Interviewer: The target is kinesin light chain from leotiomyceta, possibly a single domain of it: METSKTTLGVDHPDTLTSIANLASTFWNQGRWEEAEQLQVLVTETSKTKLGVDHPSTLTSMDNLASTYIDQDQWQEAEQLQVLVMERSKTKLGVDHPDTLTSMANLAFT

The starting antibody Fv, with heavy (HC) and light (LC) chains each numbered sequentially: VH: QVQLVQSGAEVKKPGSSVKVSCKASGGSFSNYSFSWVRQAPGQGLEWMGGIIPNVDDINYAQKFQGRVTITADESTSTAYMELSSLRSEDTAVYYCARDLGPGMPQGLAYWGRGTLVTVSS VL: DIQMTQSPSTLSASVGDRVTITCRASEGKSLYLAWYQQKPGKAPKLLIYKASYLQSGVPSRFSGSRSGTEFTLTISSLQPDDFATYYCQQNRKGTWTFGGGTKVEIK

Co-folded model of the target and the binder:
């Protein structure tokens, strides 16, 4: 991770991928706060570099919402899931499978 | 396109070890999660463990802890699974599989054809 | 490791039937559940990931849904190609766990 971050810059896709994988490692270990910190960085950088409607950005929002749920931060999770749903409707249409998934996830919270 | 090519079938004696290889091509290797899944004849699927090579994140199913070793060689884009202290119950097809994308786990989208390991005396 | 209880273990159905397969997780928080189809002698094929996302190339008659700790795979109108064994799989804390499988047979 540090080599990727230093060599390519924090905004480079390979660096974001390395940070996402490290967040997954922390998430796997139950280290929710550390996973959240990295997932926020991935999400915010992806919004800037790829756009809010990009599938990778929406995926990172889903992942961050899951980590918020693990920490019982339901309101923060709901805020992200609403955004994912709204962006999915705008870009993909209401009947698209990804839109239906985000609606189902929101109903869960 | 992503392809996973596994080593050939093996016949082993009880008490020995087996090491199965899985060579990936058609995509990036180090950023993705690779899993080993086995299936005994007429039985269901069992996840044995997995690895994310670039962060060296290795996880094992509790059932196989202590008998299984999973490694990766980034220079050859090859994942390995070694199972020791073989018993007849370890007779199975052993699959390697790659997750759909990097980061948080999503689903095993790409599968090898499987390697039959037969354990008999 | 989490526990996955998949039901039913065997299901008899006719072409055109609506088929529902259920997996229940021992923990209720994870979003990461996948559904697979497997035919004899073949590797499993990913159908659904993250509970309800449809994998590319999978027919739209397949859908996944979630209610609490219960996850459902639905085939809206069973086709001849759909007679197979289905598995769920969930990830939690670095481990994956498969359900016991559901064999869908001709009635």
């Amino acid at each position: 991770m540090e080599t990727s971050k230093t060599t390519l810059g924090v905004d480079h896709p390979d660096t974001l991928t390395s940070i996402a994988n490290l967040a997954s490692t922390f998430w796997n270990q139950g280290r929710w706060e550390e996973a959240e910190q990295l997932q926020v960085l991935v999400t915010e950088t992806s919004k800037t570099k790829l756009g809010v409607d990009h599938p990778s950005t929406l995926t990172s929002m889903d992942n961050l919402a899951s980590t918020y749920i693990d920490q019982d931060q339901w309101q923060e999770a709901e805020q992200l899931q609403v955004l994912v749903m709204e962006r999915s409707k705008t870009k993909l249409g209401v009947d698209h499978p990804d839109t239906l998934t985000s609606m189902a996830n929101l109903a869960f919270t | 396109q992503v392809q996973l090519v596994q080593s050939g079938a093996e016949v082993k004696k009880p008490g020995s070890s087996v090491k199965v290889s899985c060579k990936a091509s058609g995509g990036s290797f180090s950023n993705y999660s690779f899993s080993w899944v086995r299936q005994a004849p007429g039985q269901g699927l069992e996840w044995m463990g997995g690895i994310i090579p670039n962060v060296d994140d290795i996880n094992y199913a509790q059932k196989f802890q202590g008998r299984v070793t999973i490694t990766a060689d980034e220079s050859t884009s090859t994942a390995y699974m070694e199972l020791s202290s073989l018993r007849s119950e370890d007779t199975a097809v052993y699959y390697c599989a790659r997750d759909l994308g990097p980061g948080m786990p999503q689903g095993l989208a790409y599968w090898g054809r499987g390697t039959l390991v037969t354990v008999s005396s | 490791d989490i526990q996955m209880t998949q039901s039913p273990s065997t299901l008899s159905a006719s072409v055109g039937d609506r088929v529902t397969i259920t997996c229940r997780a021992s923990e209720g928080k994870s979003l990461y559940l996948a559904w697979y189809q497997q035919k004899p002698g073949k590797a499993p094929k990913l159908l659904i990931y993250k509970a309800s996302y449809l994998q590319s190339g999978v027919p739209s008659r397949f859908s996944g849904s979630r209610s609490g700790t219960e996850f459902t795979l639905t085939i809206s109108s069973l086709q001849p190609d759909d007679f197979a064994t289905y598995y769920c799989q969930q990830n939690r804390k670095g481990t994956w766990t498969f359900g016991g499988g559901t064999k869908v047979e001709i009635k």

Designer: All structures and binding effects here come from prediction, not laboratory measurement.

Interviewer: What does HC P102S/LC G94K do?

Designer: Predicted affinity falls. HC Pro102, in CDR-H3, rests against target Thr17, while the backbone of LC Gly94, in CDR-L3, hydrogen-bonds to target Asn28. The mutant has no reliable docked arrangement, so its contacts are unknown. Proline and glycine both shape loops, and losing either could be responsible.

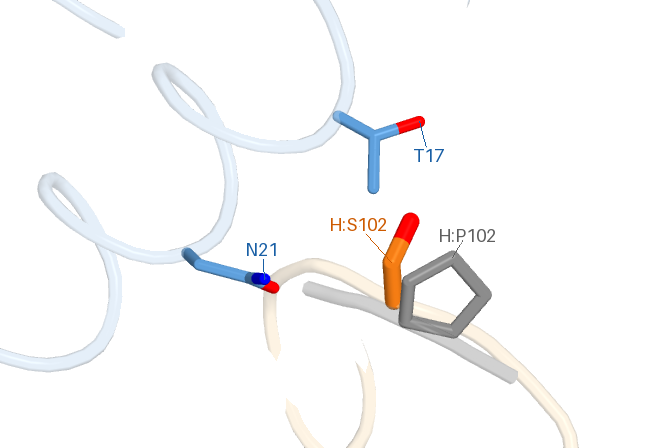
HC P102S beside target Thr17 and Asn21, with the old side chain gray, the new one orange and target residues blue. Only one of the repeated predictions is pictured each time, with dashes for its possible hydrogen bonds; the description keeps to bonds found in a majority of the models.

Interviewer: And HC P105D/LC G94N?

Designer: Computed binding goes down, again without a trustworthy placement on the target. HC Pro105 only grazes target Ser24, but may brace CDR-H3. Both mutants replace LC Gly94, which suggests that its backbone freedom matters, though neither isolates it. The starting design remains the parent sequence.

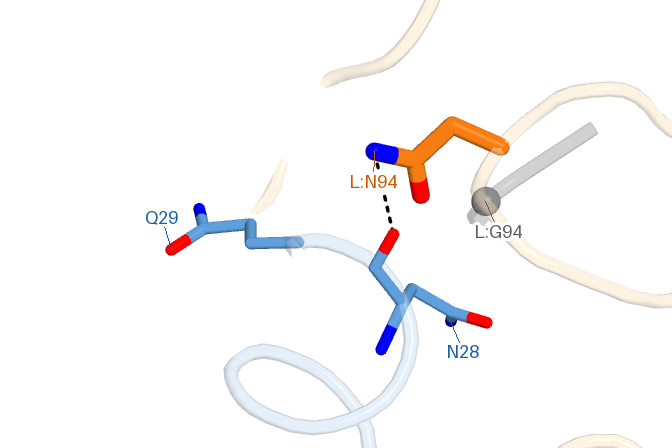
LC G94N with target Asn28 and Gln29.

Interviewer: What about LC Y32Q?

Designer: Predicted affinity holds about steady. In CDR-L1, Tyr32 lies against target Trp27 and Ser66 and hydrogen-bonds to Asn63. Glutamine keeps the Trp27 contact and bonds to Ser66 instead. Elsewhere, HC Ile52 leaves target Asn21, while LC Ser52 bonds to target Asn105 and LC Lys93 reaches target Gly30 and Trp32. These exchanges apparently balance, and tyrosine stays.

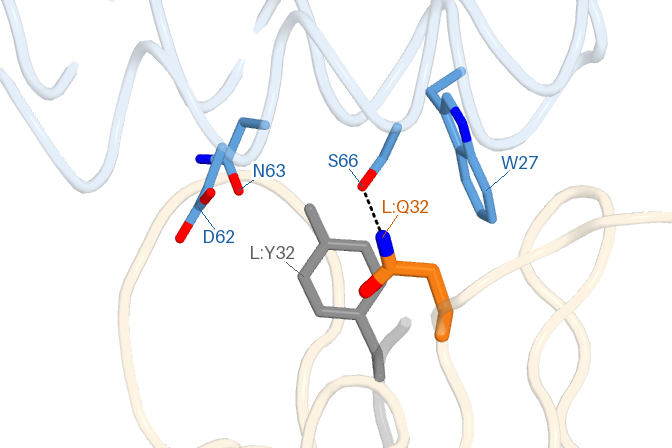
LC Y32Q among target Trp27, Asp62, Asn63 and Ser66.

Interviewer: How does HC N31Q/I52Y fare?

Designer: Computed binding is essentially unchanged. In CDR-H1, Gln31 preserves asparagine's contact with target Thr17 and backbone bond to Asn21, and its longer side chain bonds to Asp14. In CDR-H2, Tyr52 meets target Asn21 as isoleucine does. HC Met104 gains a backbone bond to target Ser24, but LC Arg92 loses target Trp32. Neither substitution is kept.

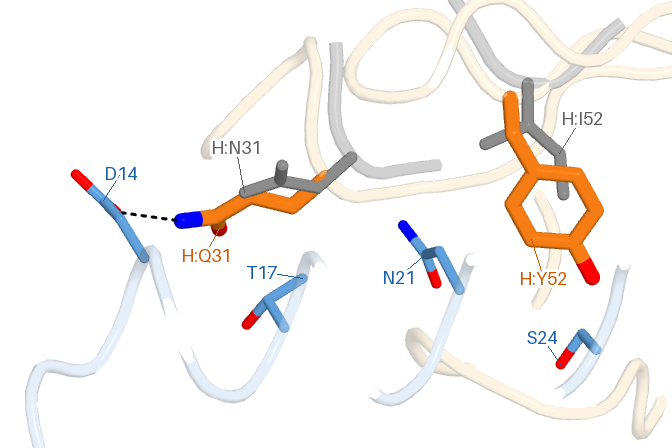
HC N31Q/I52Y with target Asp14, Thr17, Asn21 and Ser24.

Interviewer: What happens with LC K29P?

Designer: It is predicted to impair binding. Lys29, in CDR-L1, lies along target Ile69 and Asp70 and forms a salt bridge with Asp72. Proline removes the charge and constrains the backbone. Either could matter, but the mutant's placement is too uncertain to tell.

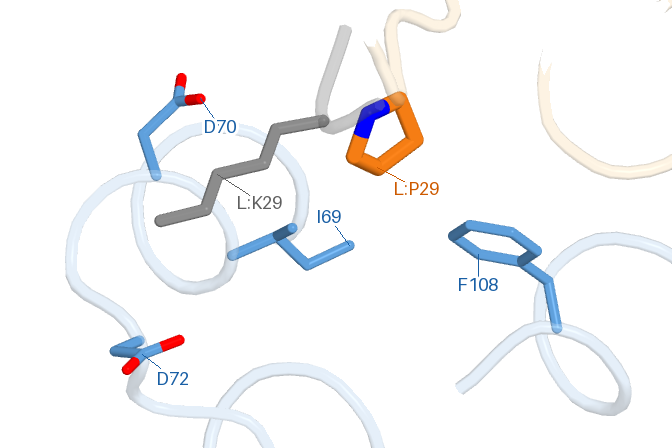
LC K29P near target Ile69, Asp70, Asp72 and Phe108.

Interviewer: And HC N31L/A109G?

Designer: Predicted affinity rises, making this the parent sequence. Leu31 retains the contact with target Thr17 and the backbone bond to Asn21. Position 109, in CDR-H3, has no lasting target contact as alanine or glycine, so the contacts don't explain the gain. Leucine may suit the threonine's methyl group, or glycine may let the loop settle differently.

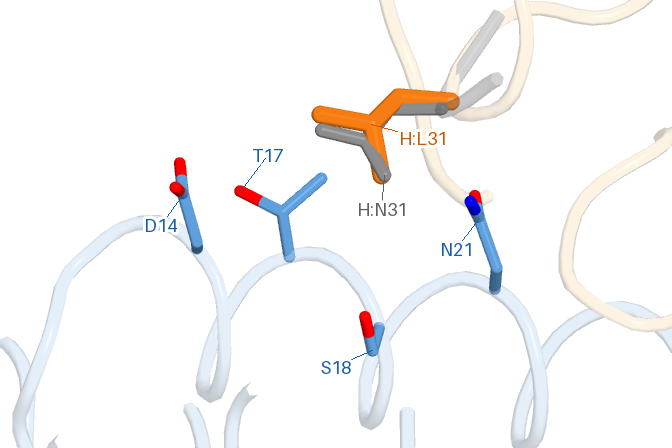
HC N31L with target Asp14, Thr17, Ser18 and Asn21.

Interviewer: What comes of LC G28D/S30F?

Designer: Computed binding goes down. In CDR-L1, Asp28 only brushes target Phe108, like the glycine before it. Phe30 reaches target Ser66, Ile69 and Phe108, where serine has no stable contact. However, LC Lys29 loses its bridge to target Asp72, and LC Tyr32 leaves target Trp27 and Ser66. The bulky ring or the added negative charge may unsettle these neighbors.

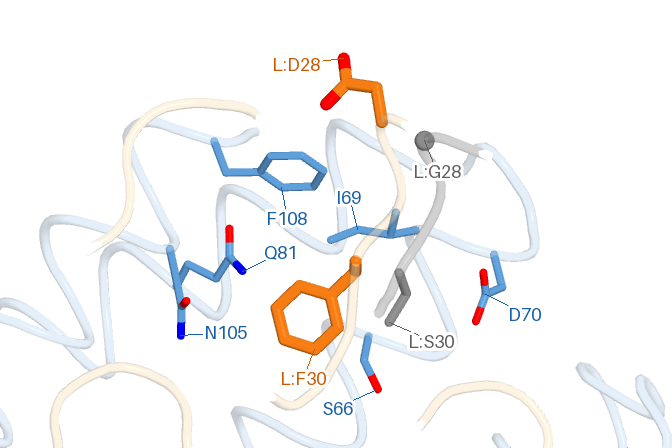
LC G28D/S30F with target Ser66, Ile69, Asp70 and Phe108.

Interviewer: How about HC G103H?

Designer: Predicted affinity falls. The backbone of Gly103, in CDR-H3, hydrogen-bonds to target Asn21 and Ser24. Histidine keeps the Asn21 bond and touches Ala20, but loses Ser24. The loop probably runs too close to this helix to accommodate a large side chain.

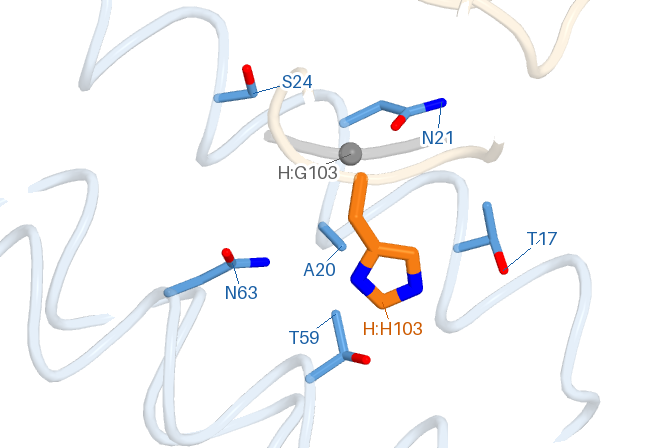
HC G103H near target Ala20, Asn21 and Ser24.

Interviewer: What does HC L31Q/LC K29N give?

Designer: The pair is predicted to impair binding. HC Gln31 makes the same contacts with target Thr17 and Asn21 as leucine. Neutral LC Asn29 touches target Ile69 but cannot form the salt bridge with Asp72. That loss is a plausible cause, although giving up leucine may contribute.

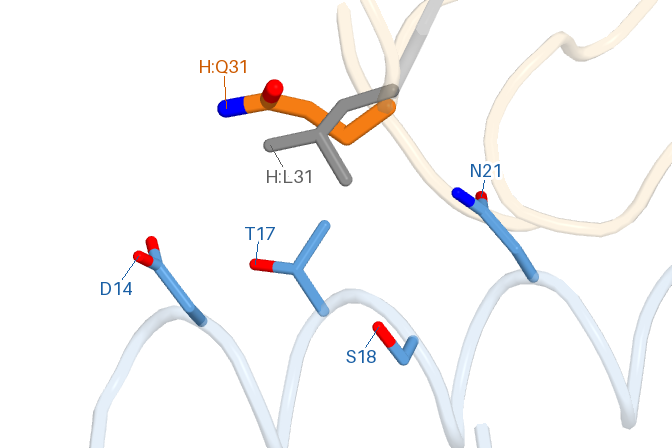
HC L31Q beside target Asp14, Thr17, Ser18 and Asn21.

Interviewer: And LC K29R/Y32P?

Designer: Computed binding goes down. Arg29 keeps the bridge to target Asp72 and adds a hydrogen bond to the Ile69 backbone. Pro32 gives up tyrosine's contacts with target Trp27, Asn63 and Ser66, and HC Met104 slips off target Ser24. Proline is the likelier cause: unlike the tolerated glutamine, it has little reach and no polar group. Arginine's own effect remains unknown.

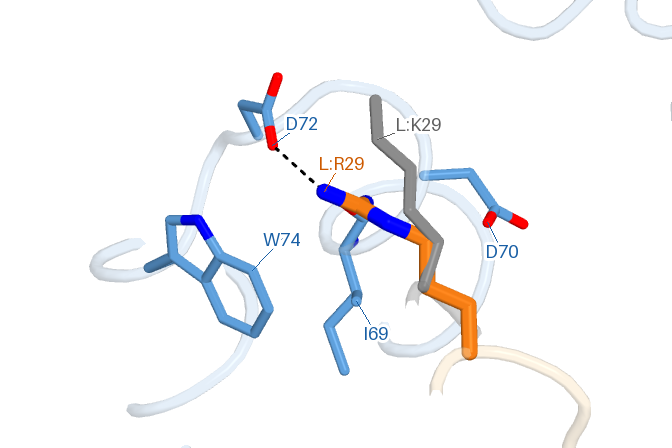
LC K29R with target Ile69, Asp70, Asp72 and Trp74.

Interviewer: What is the result of HC G103E?

Designer: Predicted affinity falls sharply. Glutamate touches target Ala20, but glycine's backbone bonds to Asn21 and Ser24 disappear, as does the bond from HC Asp57 to target Asn28. As with histidine, crowding seems likely, perhaps worsened by burying a charge. The parent sequence keeps glycine.

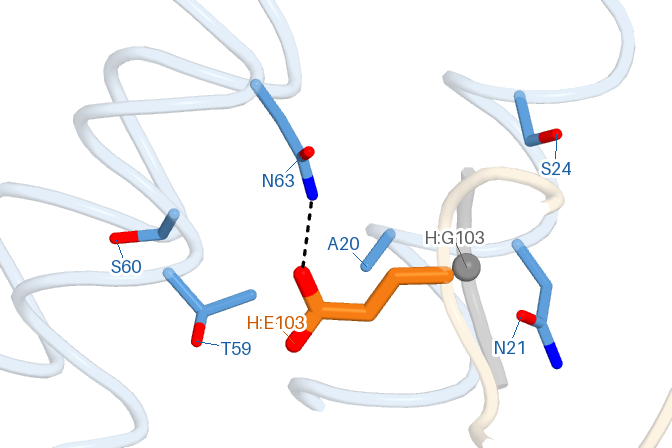
HC G103E near target Ala20, Asn21 and Ser24.

Interviewer: How does LC N91Y fare?

Designer: It is predicted to improve binding and is carried forward. In the parent sequence, Asn91 of CDR-L3 only skims target Trp27 and Asn28. Tyrosine sits against Trp27 and hydrogen-bonds to Asn28, as suits an aromatic ring with a polar tip. This apparently outweighs losing the bond from HC Gly103 to target Ser24 and the contact of LC Tyr32 with target Trp27.

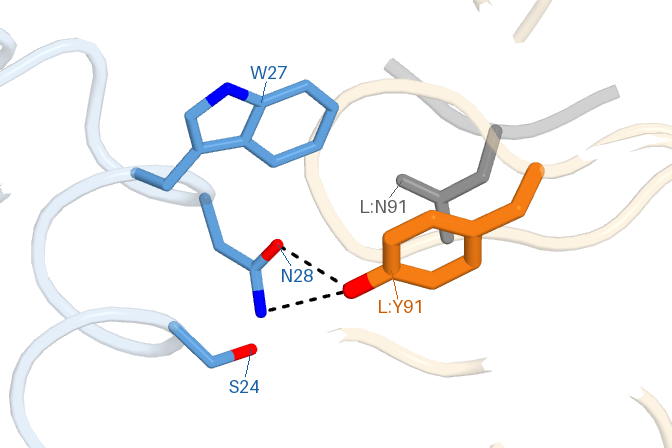
LC N91Y with target Ser24, Trp27 and Asn28.

Interviewer: What about HC S28T/LC L31I?

Designer: Computed binding goes up, and both substitutions join the parent sequence. HC position 28, in CDR-H1, makes no persistent target contact either way. In CDR-L1, Leu31 touches target Ser66 and Ile69, whereas Ile31 touches Asp62 and Ser66, and LC Tyr32 regains target Trp27. Isoleucine's branching near the backbone may seat the loop better, but threonine could help indirectly.

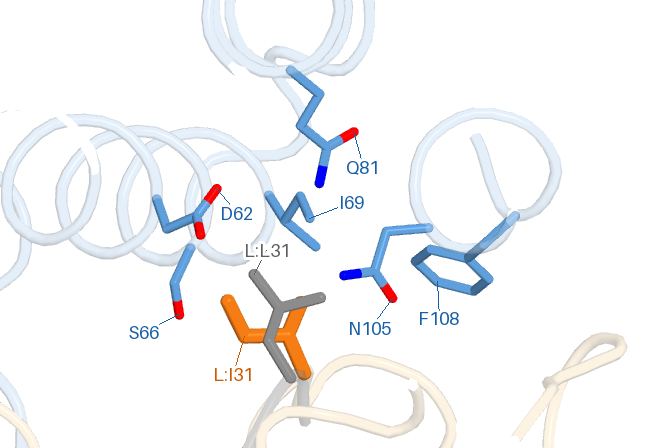
LC L31I among target Asp62, Ser66 and Ile69.

Interviewer: And HC D57V/LC I31M?

Designer: Predicted affinity falls steeply. HC Asp57, in CDR-H2, hydrogen-bonds to target Thr25 and Asn28. Valine still touches Thr25, but its side chain cannot make those bonds. LC Met31 keeps target Ser66 and loses Asp62. Meanwhile, LC Tyr91 gains packing against target Asn28, and LC Lys93 leaves target Trp32. The missing aspartate bonds look the likeliest cause, though methionine may share the cost.

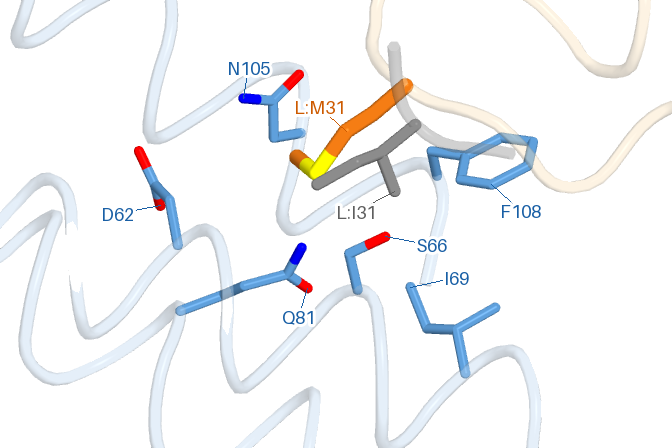
LC I31M near target Asp62, Ser66 and Ile69.

Interviewer: What does LC Y91I do?

Designer: Computed binding goes down a long way. Isoleucine hardly reaches target Trp27 and loses tyrosine's bond to Asn28. The antibody shifts: LC Ser30 replaces LC Ile31 against target Ser66, LC Lys29 leaves target Ile69, and HC Asp57 loses its bond to target Asn28. Hydrophobicity alone seems insufficient here, since isoleucine, like asparagine, lacks tyrosine's reach.

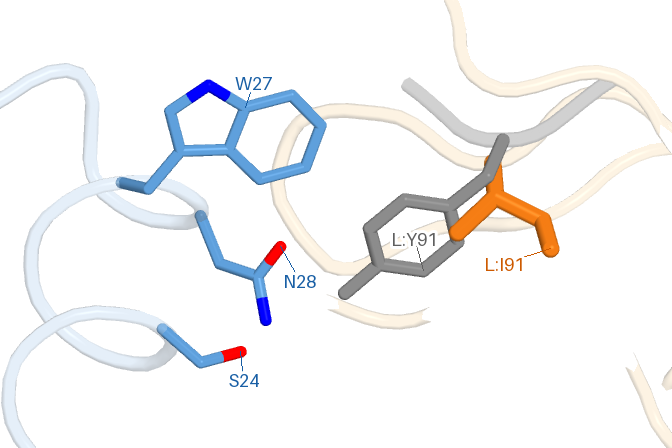
LC Y91I beside target Ser24, Trp27 and Asn28.

Interviewer: Which design comes out best overall?

Designer: The one carrying HC S28T/N31L/A109G and LC L31I/N91Y. Its predicted affinity is far above the starting design's, with moderate confidence in the modelled interface.

Its sequence is: VH: QVQLVQSGAEVKKPGSSVKVSCKASGGTFSLYSFSWVRQAPGQGLEWMGGIIPNVDDINYAQKFQGRVTITADESTSTAYMELSSLRSEDTAVYYCARDLGPGMPQGLGYWGRGTLVTVSS VL: DIQMTQSPSTLSASVGDRVTITCRASEGKSIYLAWYQQKPGKAPKLLIYKASYLQSGVPSRFSGSRSGTEFTLTISSLQPDDFATYYCQQYRKGTWTFGGGTKVEIK

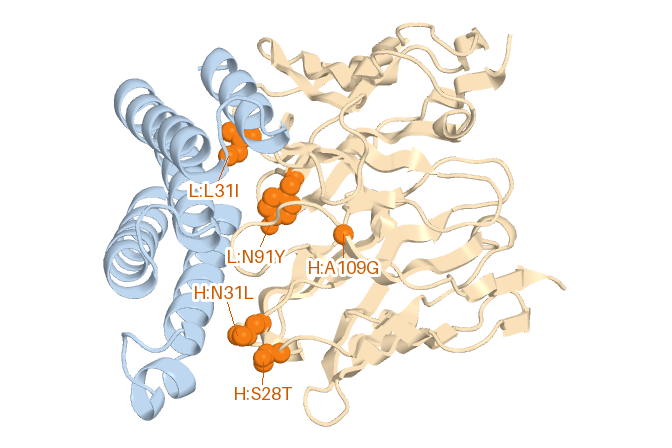
The whole final complex, with the target pale blue, the binder pale orange and side chains that differ from the start as orange spheres.

Interviewer: What does this target want from a binder?

Designer: The predictions favor close backbone contact and polar partners along the helix running from target Thr17 to Asn28. The clearest preferences are glycine at HC 103, against target Asn21, and tyrosine at LC 91, spanning target Trp27 and Asn28. HC Asp57 also appears important, since every steep predicted fall involves losing its bond to target Asn28.

Around that core, the best design uses HC Asn54 to bond to target Ser18 and Asn21, and HC Met104 to cover target Ser24, Trp27 and Asn63. Its basic LC Lys29, Lys50 and Arg92 meet target Asp72, Asp62 and Asp70, respectively. LC 32 accepts tyrosine or glutamine, both able to pack and hydrogen-bond. HC Leu31 and LC Ile31 are favored, though only alongside other substitutions.

The predictions argue against large side chains at HC 103, isoleucine at LC 91 and proline in CDR-L1. More tentatively, they discourage removing the charge at LC 29, adding bulk at LC 30, or replacing LC Gly94 and the CDR-H3 prolines.